Reading a nanobody interface on TssJ from Amaricoccus, one swap at a time

The residue to build around on this site is an arginine in an exposed target loop, with a second arginine close enough for the same binder to reach. Between them they give the surface a strong positive character. Beside them sit a proline, which offers a flat greasy patch, and an aspartate, which any acidic binder loop has to live with. The target is the type VI secretion system lipoprotein TssJ from Amaricoccus, and the binder is a nanobody.

Target sequence: MTMRRRDFLVTAAASGLLAGCGGDEPPPPPGPTIVNVMVTGTPGMNPGPDGTDRPLTLFLLRLKETTAFEAADLYAAQADPAAAAGAGLIGMDQLVIPPGGSGAKSLTFEPEATALGLLAFPRDPAGRVWRLVAPVTPHQVTTAKVTLGPGGIVLEMS

Starting nanobody: QVQLVESGGGLVQSGDSLRLSCTASGRTEDIYDMGWYRQAPGKRRELVADIDIDGGTYYADSVKGRFTISRDNTKDTVYLQMNSLKPEDTAVYYCNALTDDGSKLYWGKGTQVTVSS

The two are predicted to dock like this:
């Protein structure tokens, strides 16, 4: 039976669902979901024994649900950042930020990806925010402004 | 890939000394910082002592003057000399290593230290 796809195409083409609206063109498809991540490293982001900062990796996770990510153990997440999100993970990227440096990455979110997860693992995690999650507005271009500093990750979404 | 293996833990009495060792193997040329963390039952893992490749050191206040970290770069090994041990020092001690580009943080499996009164 080869008519399954032909029936679908013929039905869609024959129905004229969009062309019958009084000369109106159909609405444009929804735009992509894009998050432009901008990261700045500041003094104290990852000090070593001599007091000078080491580079620090920021992990950028596109998530379809956040339960496993928010419950992850710090040291298990350190060992395997992708596994920290469990079944919620759609994709992962990273940026290595040198001391006093910056980085940027544009992320295209799949339709099912609804949240941005952030992970950073400084040498001494005590008193530092090492994990954040933020919802992502679909079909918009959003800026995620990330600062890595002595308090850990700071995120501003706009 | 780096693997860290701790040794030297055990059961001792208050006031005793122990020396922990941690040897790195694999792609060790990138290792910059090495150190020791500990986790007591019901507590968060805490930094105990840390040493960079040039011999710069850090100690937690709770162990200053009692513990000494040292490093042999020819053996890729870090040591923790623990003197004047107290029951409060009872914990699993974990070795840790950070690469020179900061992209990888490695942990050992830990070695138990138990200090009885």
């Amino acid at each position: 039976m080869t008519m399954r796809r032909r029936d679908f195409l013929v039905t869609a083409a024959a129905s004229g669902l969009l062309a019958g609206c009084g000369g109106d063109e159909p609405p444009p498809p929804p735009g992509p979901t894009i998050v432009n991540v901008m990261v700045t490293g500041t003094p104290g982001m990852n000090p070593g024994p001599d007091g000078t900062d080491r580079p620090l990796t920021l992990f950028l996770l596109r998530l379809k649900e956040t339960t496993a990510f928010e419950a992850a153990d710090l040291y298990a997440a350190q060992a395997d950042p992708a596994a920290a999100a469990g079944a919620g993970l759609i994709g992962m990227d990273q940026l290595v930020i040198p001391p006093g440096g910056s980085g940027a990455k544009s992320l295209t979110f799949e339709p099912e990806a609804t949240a941005l997860g952030l992970l950073a693992f400084p040498r001494d995690p005590a008193g530092r925010v090492w994990r954040l999650v933020a919802p992502v507005t679909p079909h918009q271009v959003t800026t995620a402004k990330v600062t890595l500093g002595p308090g850990g990750i700071v995120l501003e979404m706009s | 890939q780096v693997q860290l293996v701790e040794s030297g833990g055990g059961l001792v009495q208050s006031g005793d000394s122990l020396r922990l060792s941690c040897t790195a193997s694999g792609r060790t040329e990138d290792i910059y910082d090495m150190g020791w963390y500990r986790q007591a039952p019901g507590k968060r893992r805490e930094l105990v002592a840390d040493i960079d490749i040039d011999g710069g050191t850090y100690y937690a206040d709770s162990v200053k003057g009692r513990f000494t970290i040292s490093r042999d770069n020819t053996k890729d090994t870090v040591y923790l000399q623990m003197n004047s041990l107290k029951p409060e020092d009872t914990a699993v001690y974990y070795c840790n290593a950070l690469t020179d580009d900061g992209s990888k943080l490695y942990w050992g499996k830990g070695t138990q230290v138990t200090v009885s009164s």

Binder numbers simply count along the chain shown, not an antibody numbering scheme. The interfaces here are models, and the effects on binding are predictions made from those models, so nothing below has been measured.

In the starting model, the two arginines are target Arg54 and Arg123. Binder Asp33 (CDR1) and Asp52 (CDR2) form salt bridges with Arg54, and binder Asp50 (CDR2) forms one with Arg123. Binder Tyr32 and Leu98 also lie against Arg54, while Tyr58 covers target Pro49. At the other edge, framework residues Arg45 and Trp107 hold target Tyr75 and Gln78, with Leu105 from CDR3 also on Gln78. Each mutant below is compared with the reference, meaning the best design so far.

The first mutant puts histidine in place of Gly56, in CDR2. The glycine only grazes target Pro49. Computationally, the binder carrying this swap binds better than the reference, so His56 is carried forward. The new side chain rests against target Asp50. A likely reason is that glycine has no side chain to offer, while histidine puts a polar one beside an acidic residue.

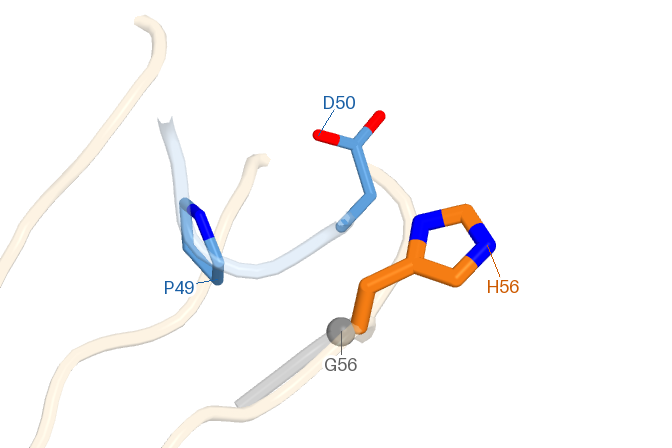
Close-up of histidine in place of Gly56 on the binder, with the old residue in gray, the new side chain in orange and target Pro49 and Asp50 in blue. These views use one predicted model apiece and draw its polar contacts as dashes; the text goes by what most predictions agree on, which may be fewer bonds.

Next, leucine in place of Asp101, in CDR3. The aspartate makes light contact with target Pro55 and Val96. Predicted affinity is about level with the reference, which stays as it was. Leu101 keeps only the light touch on Pro55, while neighboring Leu105 now reaches target Phe121. Perhaps the small loss and small gain cancel.

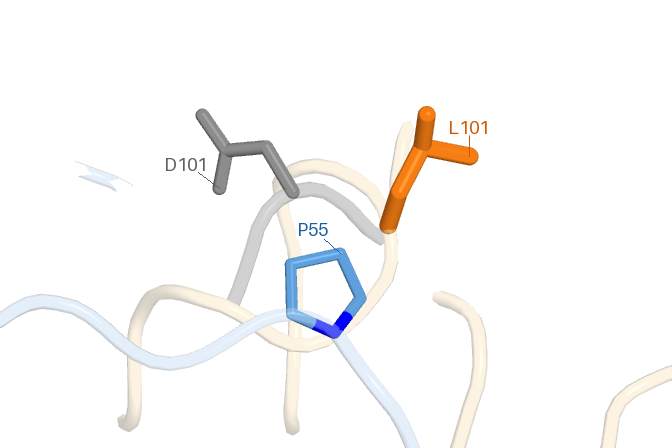
Close-up of leucine in place of Asp101 on the binder, near target Pro55.

Flagging tyrosine in place of Ser103, also in CDR3, where the serine lightly touches target Thr57. The prediction is probably indistinguishable from the reference, so Ser103 stays. Tyr103 lies on target Pro55 and Val96, and Leu105 again meets Phe121, but binder Leu47 lets go of target Asp124. The added aromatic surface may be offset by that loss; the contacts don't settle it.

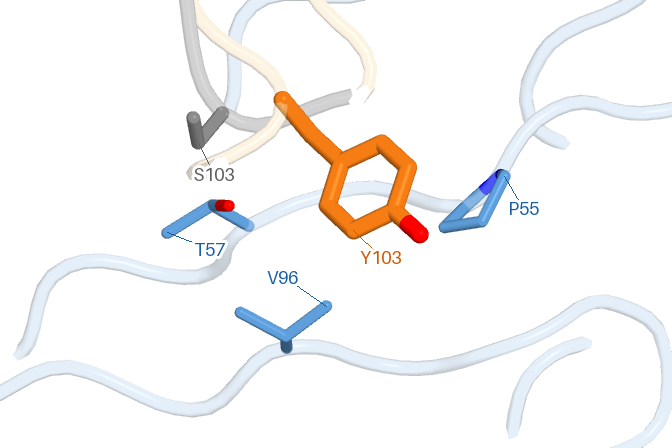
Close-up of tyrosine in place of Ser103 on the binder, with target Pro55, Thr57 and Val96.

Now isoleucine in place of Thr57, in CDR2, a residue that brushes target Pro49 and little else. Computationally, this mutant binds comparably to the reference, and the threonine is kept. Ile57 brushes Pro49 in the same way. With so little contact on either side of the swap, extra greasiness probably has nothing to work on.

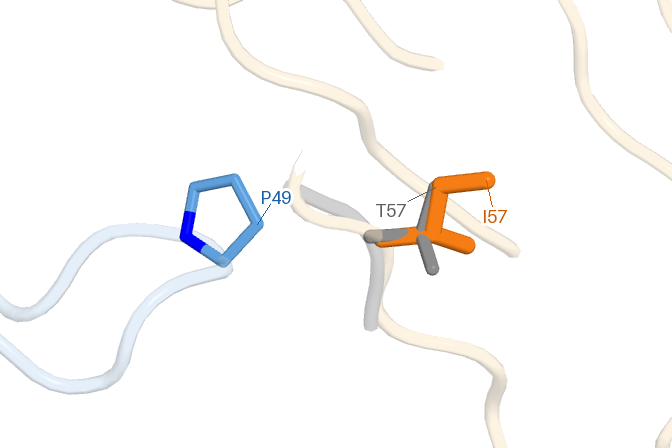
Close-up of isoleucine in place of Thr57 on the binder, beside target Pro49.

Tryptophan in place of binder Asp50 comes next. This aspartate lies on target Pro49 and Arg123 and forms a salt bridge with Arg123. Predicted affinity falls far below the reference, and the swap is dropped. The model doesn't settle on a trustworthy placement, so there are no new contacts to read. The likely problem is that a bulky neutral ring replaces the negative charge that answers Arg123.

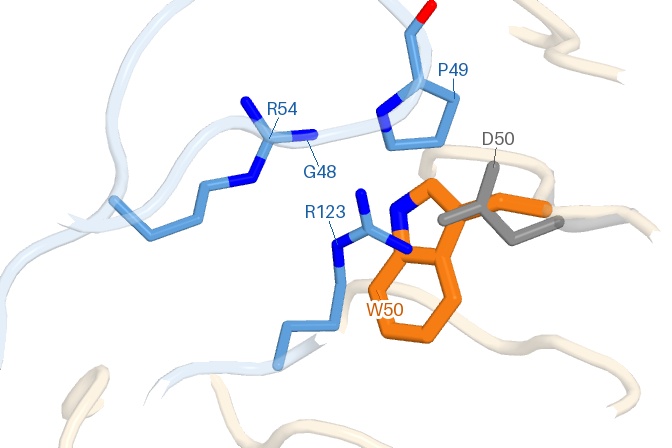
Close-up of tryptophan in place of binder Asp50, laid onto the earlier design's pose, with target Gly48, Pro49, Arg54 and Arg123.

Flagging asparagine in place of His56, the residue now resting on target Asp50. It is probably indistinguishable from the reference by prediction, and histidine stays. Asn56 rests on Asp50 too. That suggests the position needs a polar side chain of some reach more than it needs histidine's ring.

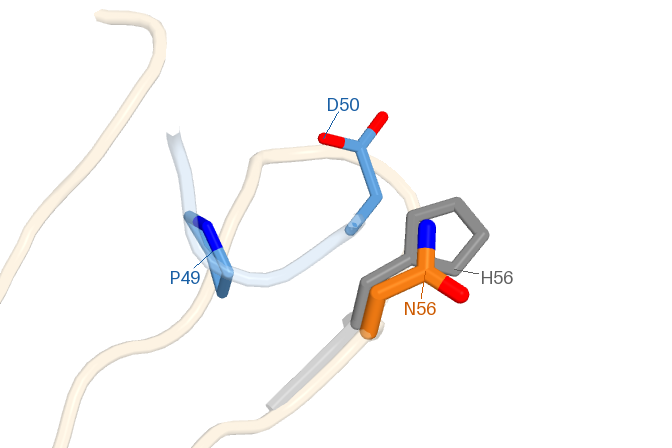
Close-up of asparagine in place of His56 on the binder, with target Pro49 and Asp50.

The next mutant has lysine in place of Asp52, in CDR2. The aspartate lies on target Pro49 and pairs with Arg54, though it also sits close to the like-charged target Asp50. Computationally, the mutant compares very unfavorably with the reference, by a large margin, and Asp52 is kept. No reliable placement emerges here either. Lysine would set positive charge against Arg54, which probably outweighs any relief near Asp50.

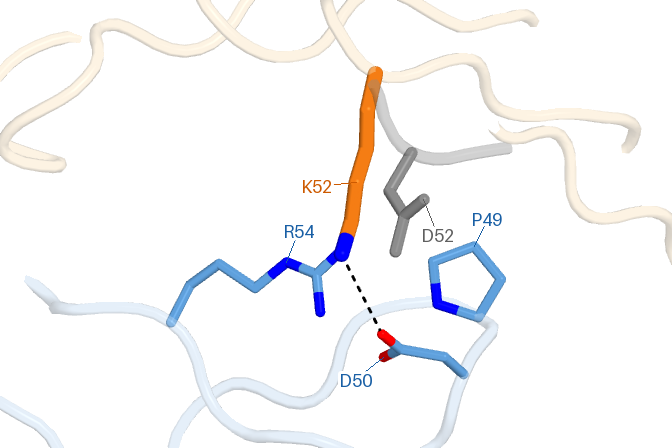
Close-up of lysine in place of Asp52 on the binder, with target Pro49, Asp50 and Arg54.

Histidine in place of Tyr58, at the end of CDR2, follows. The tyrosine covers target Pro49. Predicted affinity increases relative to the reference, and His58 joins His56 in the new one. His58 still covers Pro49, binder Asp33 now lies on that proline as well, and Leu47 loses target Asp124. Possibly the smaller ring leaves room for Asp33, but the contacts alone don't fully explain the gain.

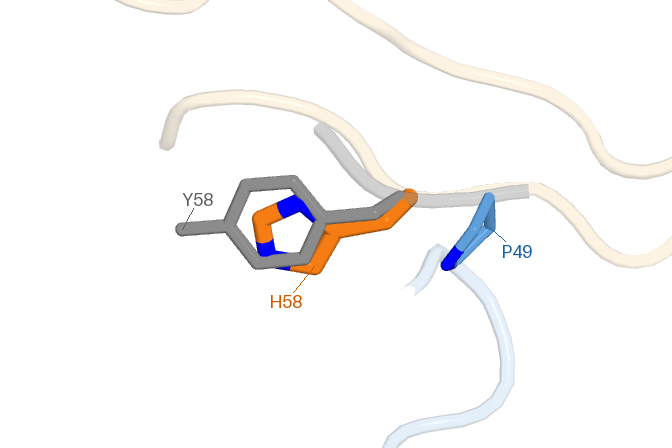
Close-up of histidine in place of Tyr58 on the binder, against target Pro49.

Flagging aspartate in place of Thr57, the residue that only brushes target Pro49. By prediction it is probably indistinguishable from the reference, which keeps its threonine. Asp57 makes the same faint contact. A negative charge here seems too far out to matter much.

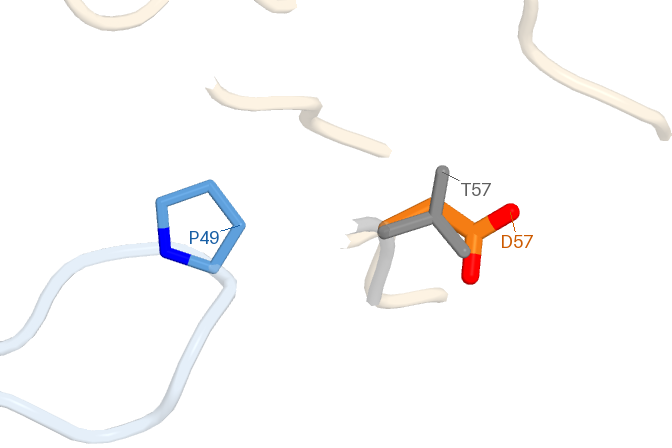
Close-up of aspartate in place of Thr57 on the binder, beside target Pro49.

Asparagine in place of Asp33, in CDR1, is a subtler change in shape. In the current reference this aspartate lies on target Pro49 and Arg123 and forms salt bridges with both Arg54 and Arg123. Computationally, the mutant binds far worse than the reference, so Asp33 stays. The model gives no dependable placement. Asparagine is nearly the same size but neutral, so the missing charge is the likely culprit.

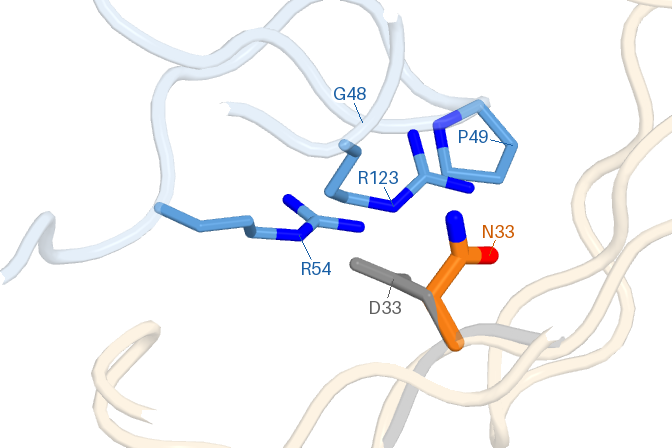
Close-up of asparagine in place of Asp33 on the binder, laid onto the earlier design's pose, with target Gly48, Pro49, Arg54 and Arg123.

Next, glycine in place of Leu105, in CDR3, where the leucine lies on target Gln78. Predicted affinity rises by a large margin over the reference, and Gly105 is carried forward with His56 and His58. Gly105 itself just grazes Gln78 and Ala79. Elsewhere, Leu47 returns to target Asp124, binder Asp50 lies on Arg123, and the backbone of Asp100 hydrogen-bonds to target Asn46. Asp33 gives up Pro49 and Arg123 but keeps Arg54. Removing a greasy side chain from a polar glutamine may let the surrounding contacts rearrange.

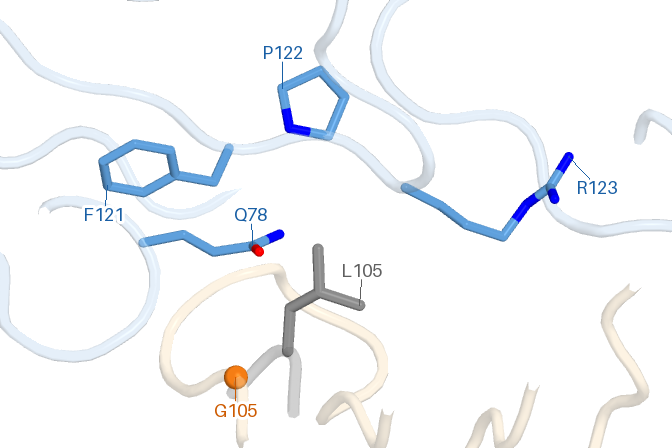
Close-up of glycine in place of Leu105 on the binder, with target Gln78, Phe121, Pro122 and Arg123.

Flagging glutamate in place of Tyr32, in CDR1, whose ring lies on target Arg54. This one is probably much looser than the reference by prediction, and the tyrosine stays. Glu32 hardly meets Arg54. Asp33 regains Pro49 and its salt bridge with Arg123, but Asp100 loses Asn46, and Asp101 loses both Pro55 and its backbone hydrogen bond with Thr57. The likely cost is the broad aromatic surface, which a new negative charge doesn't replace.

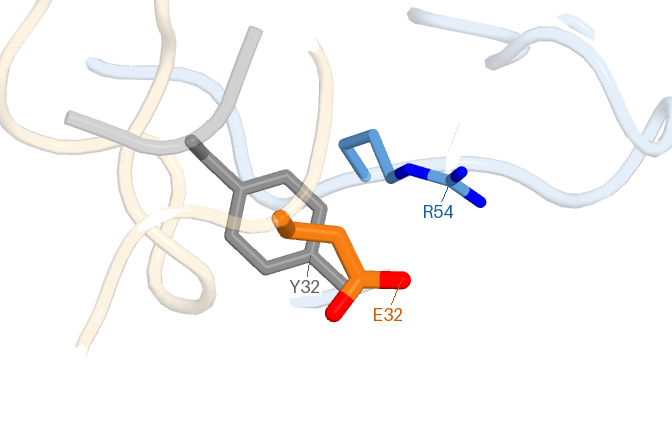
Close-up of glutamate in place of Tyr32 on the binder, near target Arg54.

The next mutant carries glutamate in place of Asp52, which lies on target Pro49 and pairs with Arg54. Computationally, it compares very unfavorably with the reference, again by a large margin, and the aspartate is kept. Glu52 retains both contacts, and Asp100 even gains a salt bridge with Arg54. However, Leu47 loses Asp124, binder Asp50 no longer lies on Arg123, and Asp100 loses Asn46. The charge is unchanged, so the extra length probably disturbs the neighbors.

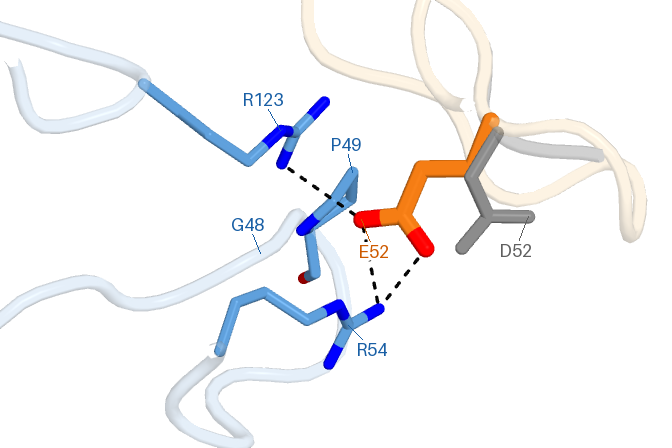
Close-up of glutamate in place of Asp52 on the binder, with target Gly48, Pro49, Arg54 and Arg123.

The same lengthening at another site: glutamate in place of Asp100, in CDR3, whose backbone hydrogen-bonds to target Asn46. Predicted affinity matches the reference, which stays unchanged. Glu100 keeps that bond and also lies on Arg54 and Pro55. Asp33 touches Arg123, while the side chains of Tyr37 and Lys104 hydrogen-bond to the backbones of Arg123 and Ala79. Why so many added contacts bring no predicted gain isn't clear from the model.

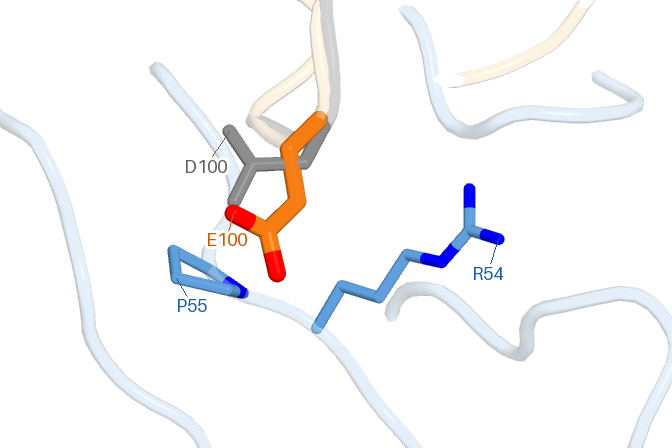
Close-up of glutamate in place of Asp100 on the binder, with target Arg54 and Pro55.

Flagging valine in place of Ser103, which in this reference lies firmly on target Thr57. The mutant is probably much looser than the reference by prediction, so serine stays. Val103 hardly meets Thr57, and the whole pose shifts: Asp33 and Asp50 of the binder move onto Pro49, while Asp100 loses Asn46 and Asp101 loses Pro55 and Thr57. Valine lacks the hydroxyl that serine and the earlier tyrosine both carry, which may be part of the reason.

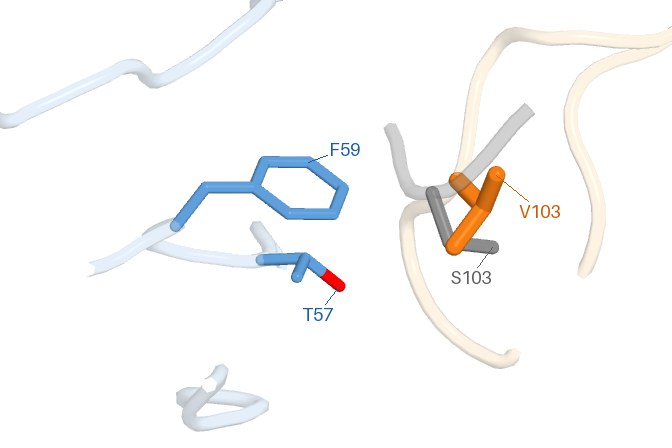
Close-up of valine in place of Ser103 on the binder, with target Thr57 and Phe59.

Then arginine in place of Thr57, still only brushing target Pro49. Computationally, this mutant binds comparably to the reference, and threonine remains. Arg57 makes the same slight contact, so positive charge probably finds no partner here.

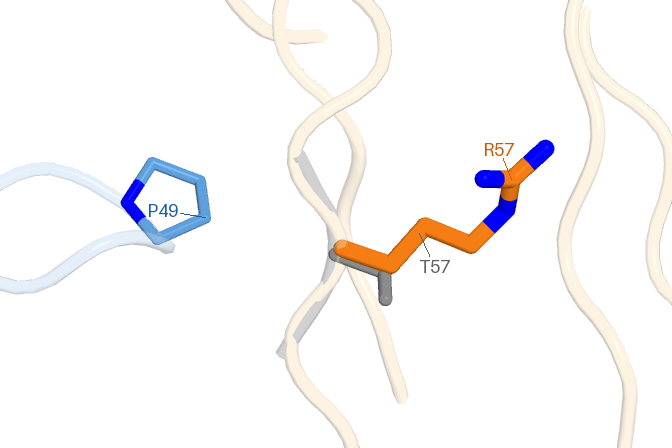
Close-up of arginine in place of Thr57 on the binder, beside target Pro49.

That leaves the reference with His56, His58 and Gly105 as the overall best, predicted to bind far better than the starting nanobody.

Final nanobody: QVQLVESGGGLVQSGDSLRLSCTASGRTEDIYDMGWYRQAPGKRRELVADIDIDGHTHYADSVKGRFTISRDNTKDTVYLQMNSLKPEDTAVYYCNALTDDGSKGYWGKGTQVTVSS

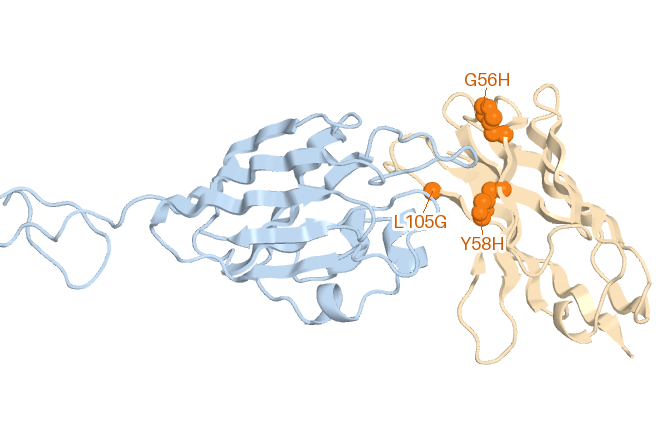
The whole final complex, with the target in pale blue, the binder in pale orange and the side chains that differ from the start as orange spheres.

So what does this target want from a binder? The predictions favor acidic side chains facing the two arginines. Asp33 and Asp52 pair with Arg54, and Asp50 with Arg123. Keep the charge at 33, avoid a bulky neutral ring at 50, and at 52 keep both the charge and the short length, since lysine and glutamate both fare badly. Tyr32 should stay as a flat aromatic surface on Arg54; glutamate is a poor substitute.

Around Pro49 and target Asp50, a polar side chain at 56 is favored over none, with histidine and asparagine about equal. At 58, histidine is favored over tyrosine, for reasons the contacts only partly show. In CDR3, position 105 favors glycine over leucine, so don't assume more greasy contact with Gln78 helps. Serine suits 103, and valine is best avoided there. Tyrosine looked neutral at 103, but only while Leu105 was still present. Leucine at 101 carries the same caveat, because the backbone bond from Asp101 to Thr57 features in the later models.

Position 57 tolerates greasy, acidic and basic side chains alike, and 100 accepts glutamate, so these look like places to adjust other properties rather than to seek affinity. Arg45 and Trp107 hold Tyr75 and Gln78 in the final model, but neither was varied, so their importance remains an open question.